The target is small ribosomal subunit protein bS6 from Clostridia: MRQYELVFIVRTDLDEEATDALIEKVRGIAETNGAEIIKLEKWGKRRLAYEIKNSREGLYVIMNFKGDAAVAAELDRVLKITENILRHMIIREDEK

The starting antibody Fv, with each chain numbered sequentially, is: VH: QITLKESGPTLVKPTQTLTLTCTVSGFDISNFGMHWIRQPPGKALEWLGVITDDDEKFYNAAFMSRLTITKDNSKNQVVLTMNNMDPVDTATYYCARSIVFGMTVQYWGQGTLVTVSS VL: DIQMTQSPSSLSASVGDRVTITCKASQDIGNTLAWYQQKPGKAPKLLIYDAATRKTGVPDRFSGSGYGTDFTFTISSLQPEDIATYFCQQDVSAPGTFGQGTKLEIK

Predicted structure:
Amino acid sequence: MRQYELVFIVRTDLDEEATDALIEKVRGIAETNGAEIIKLEKWGKRRLAYEIKNSREGLYVIMNFKGDAAVAAELDRVLKITENILRHMIIREDEK
Amino acid sequence: QITLKESGPTLVKPTQTLTLTCTVSGFDISNFGMHWIRQPPGKALEWLGVITDDDEKFYNAAFMSRLTITKDNSKNQVVLTMNNMDPVDTATYYCARSIVFGMTVQYWGQGTLVTVSS
Amino acid sequence: DIQMTQSPSSLSASVGDRVTITCKASQDIGNTLAWYQQKPGKAPKLLIYDAATRKTGVPDRFSGSGYGTDFTFTISSLQPEDIATYFCQQDVSAPGTFGQGTKLEIK
């Protein structure tokens, strides 16, 4: 079990209900795969330093969790194919 | 311990191509944005560019015609290539890791001074 | 490109003094600004990001404030080890431009 931080960027053109549903989906993937969620919070909209997928802003969401490498790998796999997530990065706490 | 160490020539002649290698330990570069930044003697820092965790490259427009950043994930190395060097390119060159999805630098390399002269 | 103008370019102060450095952006950058310390012969070190958030381990005497175009970095009580050059950097739009620096010396 290791501590991880997931940072992901959600499109800003979703309404609040769709945004919250997407965030809960991400939490659910982690929990279903055995992770303990430490913290989950929206940081808010931020301008992107360089254009990503034709977007120049995004909603930043931070999730800290405890899990094994398999949970981190499954989150990475699903987030890569999730249409409304512009980018994600999973950071081991000891690499932070 | 996270460390970034720049290596390569410290003296190049005008018109030559500079190649610098950043060797990283303490984290896997495939998971982070890696930047090059330089500081001419007595002058401001200049952001040169980034190669992202998903291998996208973004360059400062002032340098983009002669600048290439690549990485070798298996060696945990980031490489800067800069063509057609000129004496005004004399600077200390830094490898850097930024905050997530930004340009604010969390970890700097030690830097290497590159002098461009005849 | 967004230009960052620092003032003053150099500054002398005594131990215990309150030191203030300013940084002005050529356009609105919100709060997306960092402050760095660079000691002679060393790489820069991040002190403050998002205008006012101290990086973990940075002493409380270092603070930042501002929003939009006008930003302030403050050392509340100058210590001998604070001799350095201080830089701001915007993190809104590439290229992430830096201020020209403020060289701080102890009288």

None of these binders has been made or tested, so every structure and outcome is a computed prediction.

Do VH Thr52→Asp and VH Asp53→Thr together make this antibody a better binder?

Prediction: Yes, a far better one. VH Thr52 rests against target Tyr50, whereas Asp52 lies against target Arg87. VH position 53 gives up a salt bridge to Arg87 and packing against target Met89, keeping only glancing contacts. VH Asp54 also loses its bridge to Arg87, while VH Glu56 gains one. The loop's acids may now be better arranged around the arginine, though neither swap can be credited alone. Both enter the parent sequence, the best design so far, on which each new mutant is built and against which it is judged.

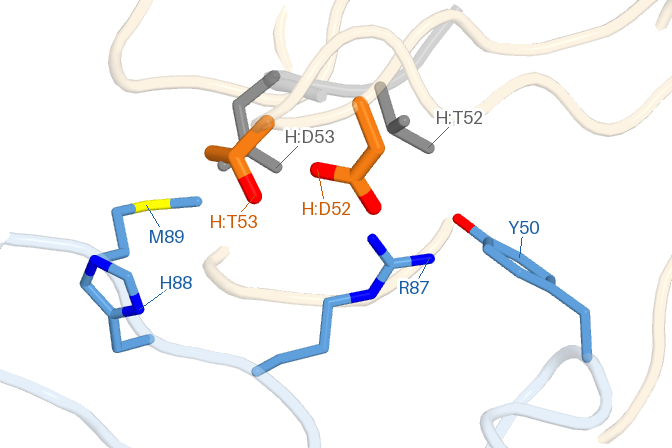
VH Thr52→Asp and Asp53→Thr, with old side chains in gray, new ones in orange, and target Tyr50, Arg87, His88 and Met89 in blue. Here and below, any dashes link polar atoms that lie close in one sampled model; the description keeps to bonds found in a majority of the models.

Can the VL Gly30→Asp mutant out-bind the parent sequence?

Prediction: Yes, it can. Glycine has no side chain and only grazes target Arg47. Aspartate supplies a carboxylate that forms a salt bridge with this positive residue, which probably accounts for the gain. The swap is kept.

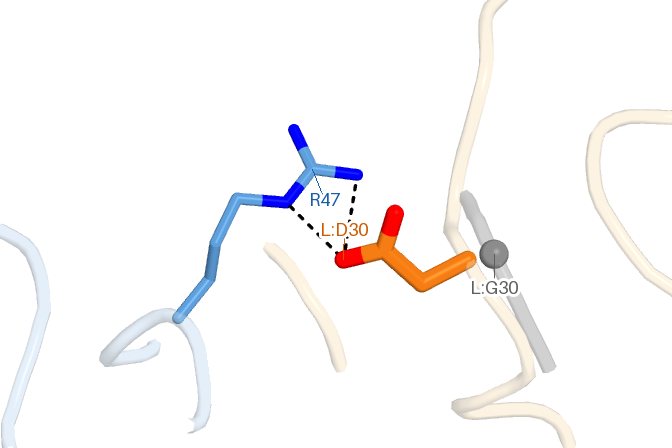
VL Gly30→Asp beside target Arg47.

Is VH Phe58→Tyr harmful or helpful to the complex?

Prediction: Neither; it is roughly neutral. Both rings sit against target Tyr50, and the added hydroxyl finds no new partner on the target. Elsewhere, the parent's salt bridge between VH Asp54 and target Lys80 disappears at no evident cost. VH Phe58 stays.

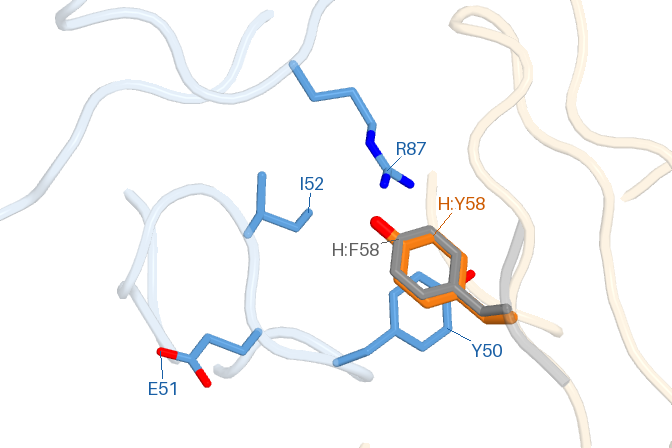
VH Phe58→Tyr with target Tyr50, Glu51, Ile52 and Arg87.

How would you characterise the effect of VH Asn31→Met on binding?

Prediction: Unfavourable; binding is expected to suffer. Asparagine only brushes target Met89 and Ile90. The longer, hydrophobic methionine settles against Ile90, but the parent's hydrogen bond from VH Asp52 to target Tyr50 is lost. Making room for one contact may disturb the fit elsewhere. The swap is dropped.

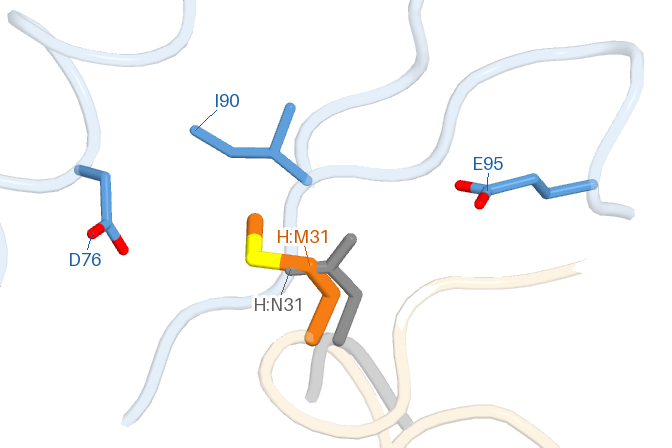
VH Asn31→Met with target Asp76, Ile90 and Glu95.

For binding, is the mutant with VH Thr53→Tyr and VH Val100→Ile an upgrade or a downgrade?

Prediction: A downgrade. Where threonine makes only light contact, VH Tyr53 presses against target Arg87 and His88 and hydrogen-bonds to the His88 backbone. VH Ile100 keeps valine's contacts with target Val7 and Met89 and adds Ile91. Nearby, VH Asp54 switches its salt bridge from target Lys80 to Arg87, and target Tyr50 gains packing from VH Trp47 and VL Ala94 but loses its hydrogen bond to VH Asp52. With so much gained, the contacts do not readily explain the result. Neither swap is kept.

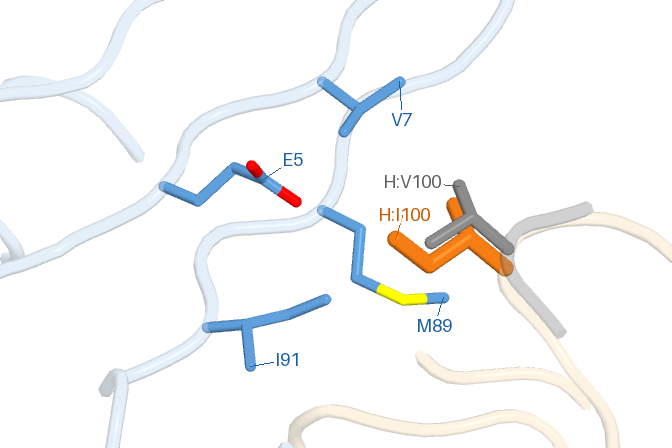
VH Val100→Ile with target Glu5, Val7, Met89 and Ile91.

Does pairing VH Asp54→Glu with VL Thr32→Gln favour or disfavour binding?

Prediction: It favours binding. VH position 54 trades its salt bridge with target Lys80 for packing against target Arg87. VL Thr32 scarcely reaches target Arg46, whereas Gln32 lies against it and hydrogen-bonds to the backbone of target Arg47. VH Ile2 also meets target Glu95, while VH Asp52 loses its hydrogen bond to target Tyr50. Both swaps lengthen a side chain without changing its charge, so extra reach is a plausible explanation. Both join the parent sequence.

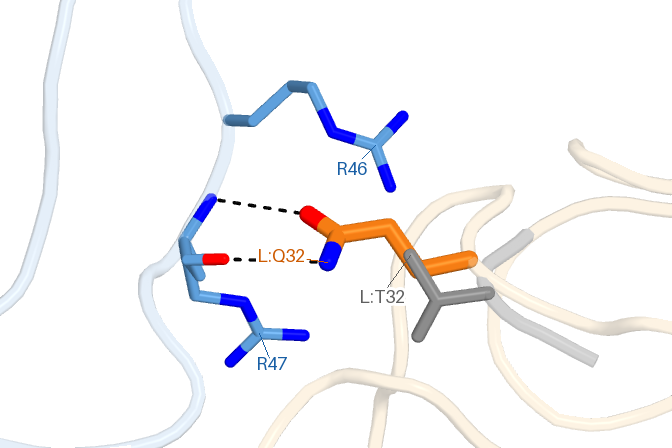
VL Thr32→Gln beside target Arg46 and Arg47.

Do VH Phe101→Asp and VL Gln32→Asp make the antibody a better binder?

Prediction: No, a far worse one. In the parent, VH Phe101 nestles among target Ile9, Tyr60, Arg87, His88 and Met89, with its backbone hydrogen-bonded to Tyr60, while VL Gln32 engages target Arg46 and Arg47. The mutant cannot be placed reliably on the target, so its contacts are unknown. Replacing a well-packed ring with a small charged group that prefers water is a likely cause, but the VL swap may share the blame. Both are discarded.

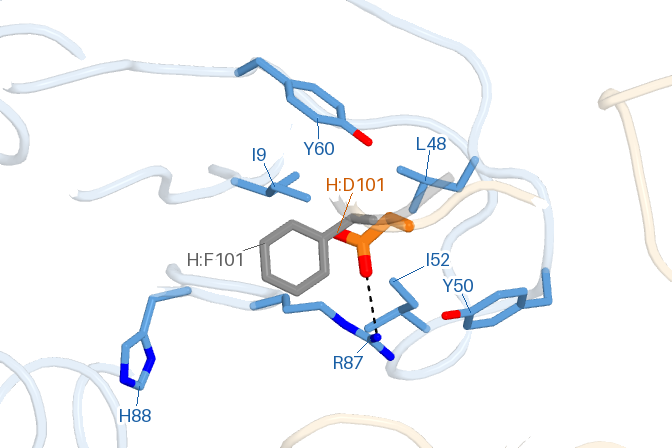
VH Phe101→Asp with target Ile9, Leu48, Tyr50, Ile52, Tyr60, Arg87 and His88.

Can the VH Asn31→Val mutant bind more tightly than the parent sequence?

Prediction: No, it ties. Like asparagine, the compact valine only skims target Met89 and Ile90. Its hydrophobic surface seems to earn little without closer contact, and VH Asn31 remains.

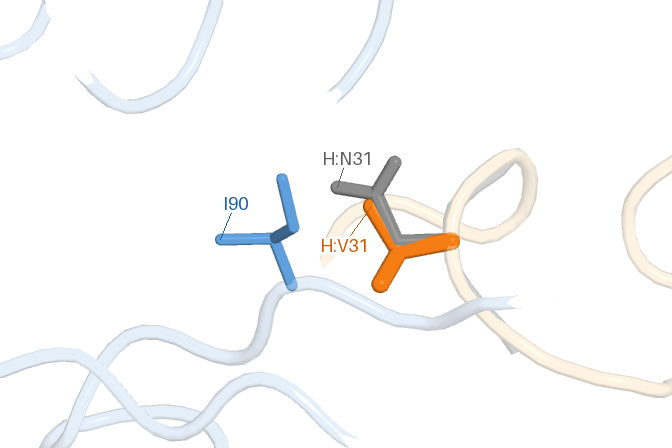
VH Asn31→Val beside target Ile90.

Are VH Asp52→Gln and VH Glu56→Gln, taken together, harmful or helpful to the complex?

Prediction: Harmful. In the current parent, both acids form salt bridges with target Arg87. The glutamines still hydrogen-bond to it but carry no charge, and VH Glu54 loses its contact with the same arginine. This suggests that neutral hydrogen bonds are a poor substitute for charge pairing here, although the two swaps' shares cannot be separated. Both acids stay.

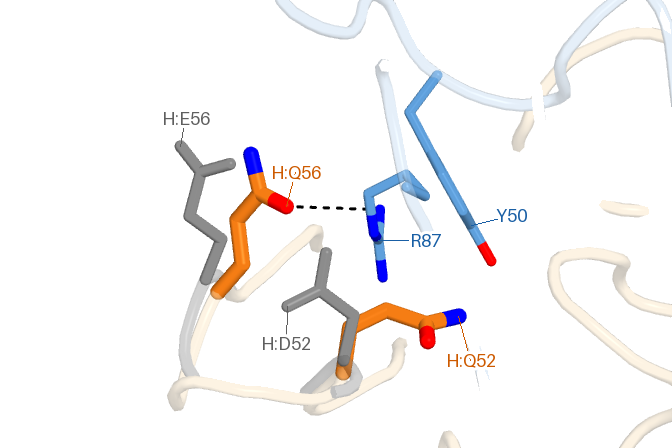
VH Asp52→Gln and Glu56→Gln with target Tyr50 and Arg87.

What is the combined effect of VH Phe27→Arg and VL Asp30→Glu on binding?

Prediction: Unfavourable; modelled binding weakens. VH Arg27 leans on target Glu95 as phenylalanine does, but forms no salt bridge despite their opposite charges. VL Glu30 keeps the bridge to target Arg47 and adds packing against it. Meanwhile, VH Ile2 and Phe32 both lose contact with Glu95. Looser packing around that residue may explain the decline, though neither swap is tried alone. The parent sequence is retained.

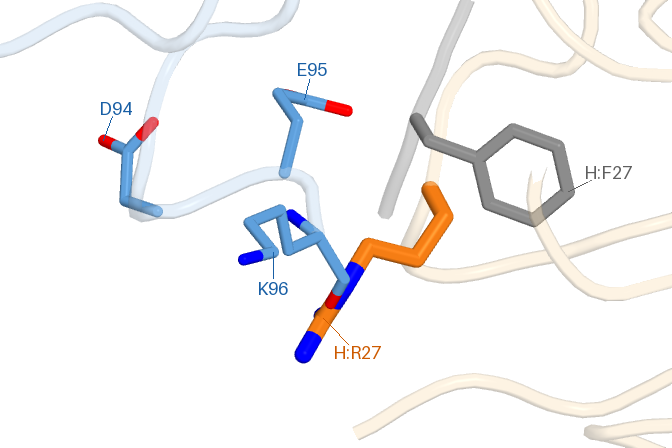
VH Phe27→Arg with target Asp94, Glu95 and Lys96.

Is the VH Glu54→Asp mutant an upgrade or a downgrade for binding?

Prediction: A downgrade. Glutamate reaches target Arg87, while aspartate, one methylene shorter, holds no steady contact with the target. The hydrogen bond from VH Asp52 to target Tyr50 returns but does not make up the difference. Because VL Gln32 is still present, this reversal shows that VH Glu54 contributes in its own right, probably through its reach. The glutamate stays.

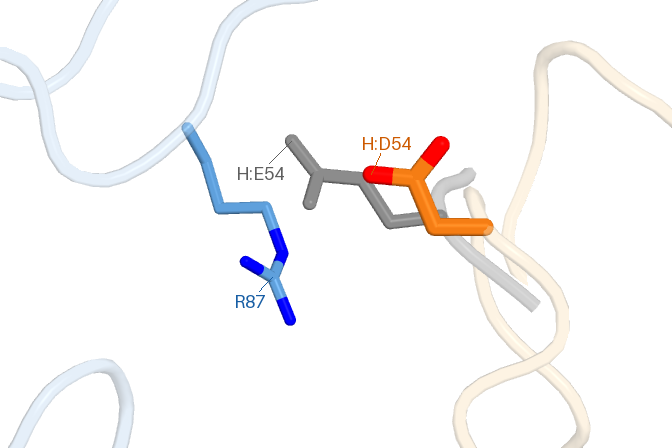
VH Glu54→Asp beside target Arg87.

Does VH Asn31→Leu favour or disfavour binding?

Prediction: It disfavours binding. Leucine keeps asparagine's faint contacts with target Met89 and Ile90 and also brushes target Glu95, but neighbouring VH Phe32 no longer rests on Glu95. With valine tolerated and both methionine and leucine worse, larger hydrophobic side chains at this position appear to unsettle other contacts. The swap is not kept.

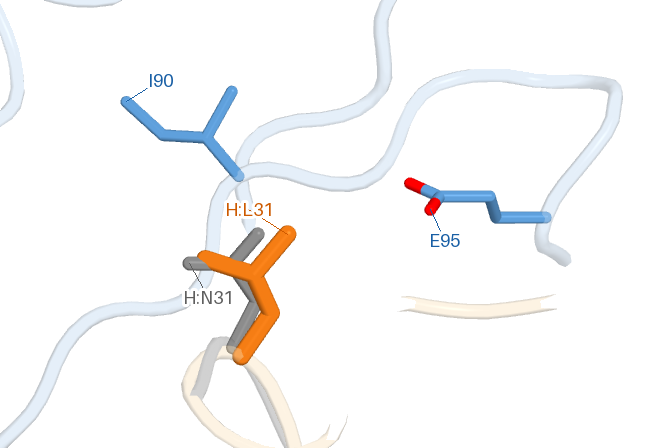
VH Asn31→Leu with target Ile90 and Glu95.

Does VL Ser93→Arg make this a better binder?

Prediction: No, it is about the same. Serine lightly touches target Ala49 and Arg56, and the new arginine puts a positive charge close to Arg56. Like charges repel, yet no clear penalty appears, perhaps because these flexible side chains can adjust or are screened by water. VL Ser93 remains.

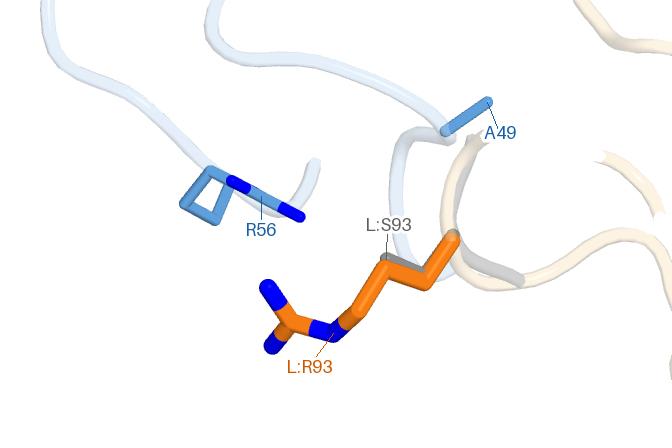
VL Ser93→Arg with target Ala49 and Arg56.

Can the VH Asp28→Ser mutant out-bind the parent sequence?

Prediction: No, the two come out level. Either residue hydrogen-bonds to target Glu95 through its own backbone, which probably explains why changing the side chain matters so little. The parent keeps VH Asp28.

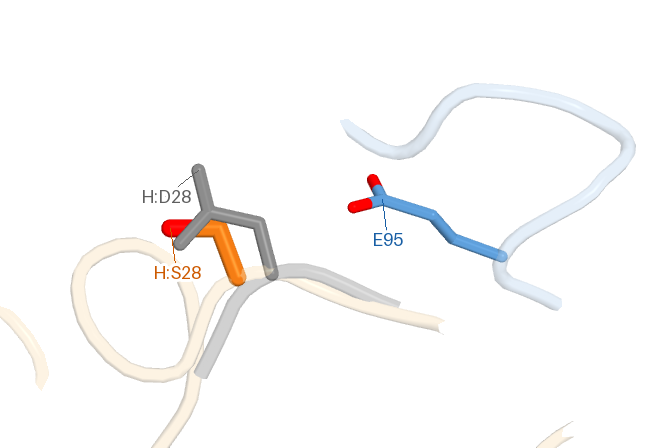
VH Asp28→Ser beside target Glu95.

Is the combination of VL Asp28→Asn and VL Ile29→Asn harmful or helpful to the complex?

Prediction: Neither; it makes little difference. The backbone of VL position 28 still hydrogen-bonds to target Arg47, and VL position 29 stays at the fringe of that residue's reach. Neither side chain appears to do much at the interface, and neither swap is adopted.

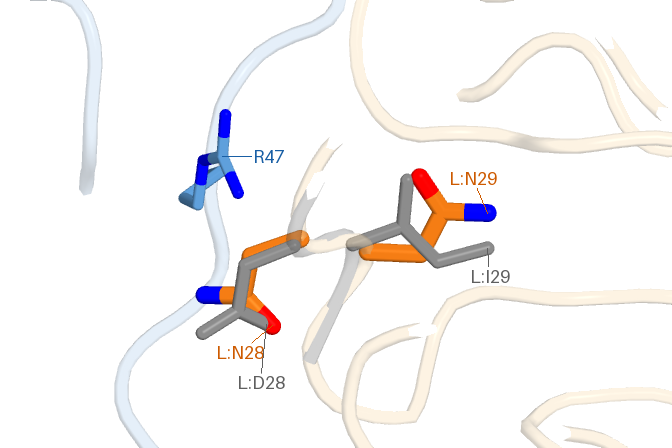
VL Asp28→Asn and Ile29→Asn beside target Arg47.

The best design overall carries VH Thr52→Asp, Asp53→Thr and Asp54→Glu, together with VL Gly30→Asp and Thr32→Gln. It is predicted to bind far better than the starting antibody, and its interface is modelled with confidence.

Its sequence is: VH: QITLKESGPTLVKPTQTLTLTCTVSGFDISNFGMHWIRQPPGKALEWLGVIDTEDEKFYNAAFMSRLTITKDNSKNQVVLTMNNMDPVDTATYYCARSIVFGMTVQYWGQGTLVTVSS VL: DIQMTQSPSSLSASVGDRVTITCKASQDIDNQLAWYQQKPGKAPKLLIYDAATRKTGVPDRFSGSGYGTDFTFTISSLQPEDIATYFCQQDVSAPGTFGQGTKLEIK

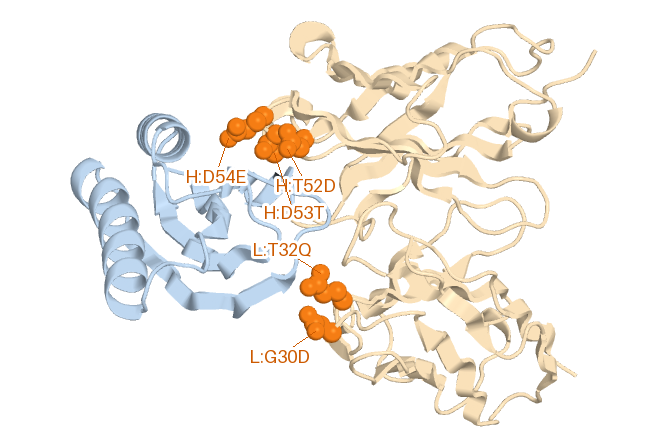
The whole final complex, with the target in pale blue, the binder in pale orange and the side chains that differ from the start as orange spheres.

Against this target, the predictions favour well-placed acids facing its arginines. Target Arg87 takes salt bridges from VH Asp52 and Glu56 and packing from VH Glu54, where glutamate does better than aspartate. Target Arg47 pairs with VL Asp30, and target Arg46 with VL Asp50 and Asp91. The long, neutral VL Gln32 touches both Arg46 and Arg47, though its separate contribution is not established.

The favoured designs also keep their aromatic and hydrophobic packing. VH Phe101 and Val100 cover the patch around target Val7, Ile9, Tyr60 and Met89, VH Phe27 and Phe32 meet target Glu95, and either phenylalanine or tyrosine at VH position 58 suits target Tyr50. Positions with backbone or glancing contacts, namely VH 28 and VL 28, 29 and 93, tolerate the swaps tried without gaining from them.

The predictions argue against methionine or leucine at VH 31. On the evidence of paired swaps, they also caution against neutralising the acids around target Arg87, putting charges in place of VH Phe27 or Phe101, and enlarging VH 53 and 100 together. An added contact seems most useful when it matches the target's charge and leaves the existing packing intact.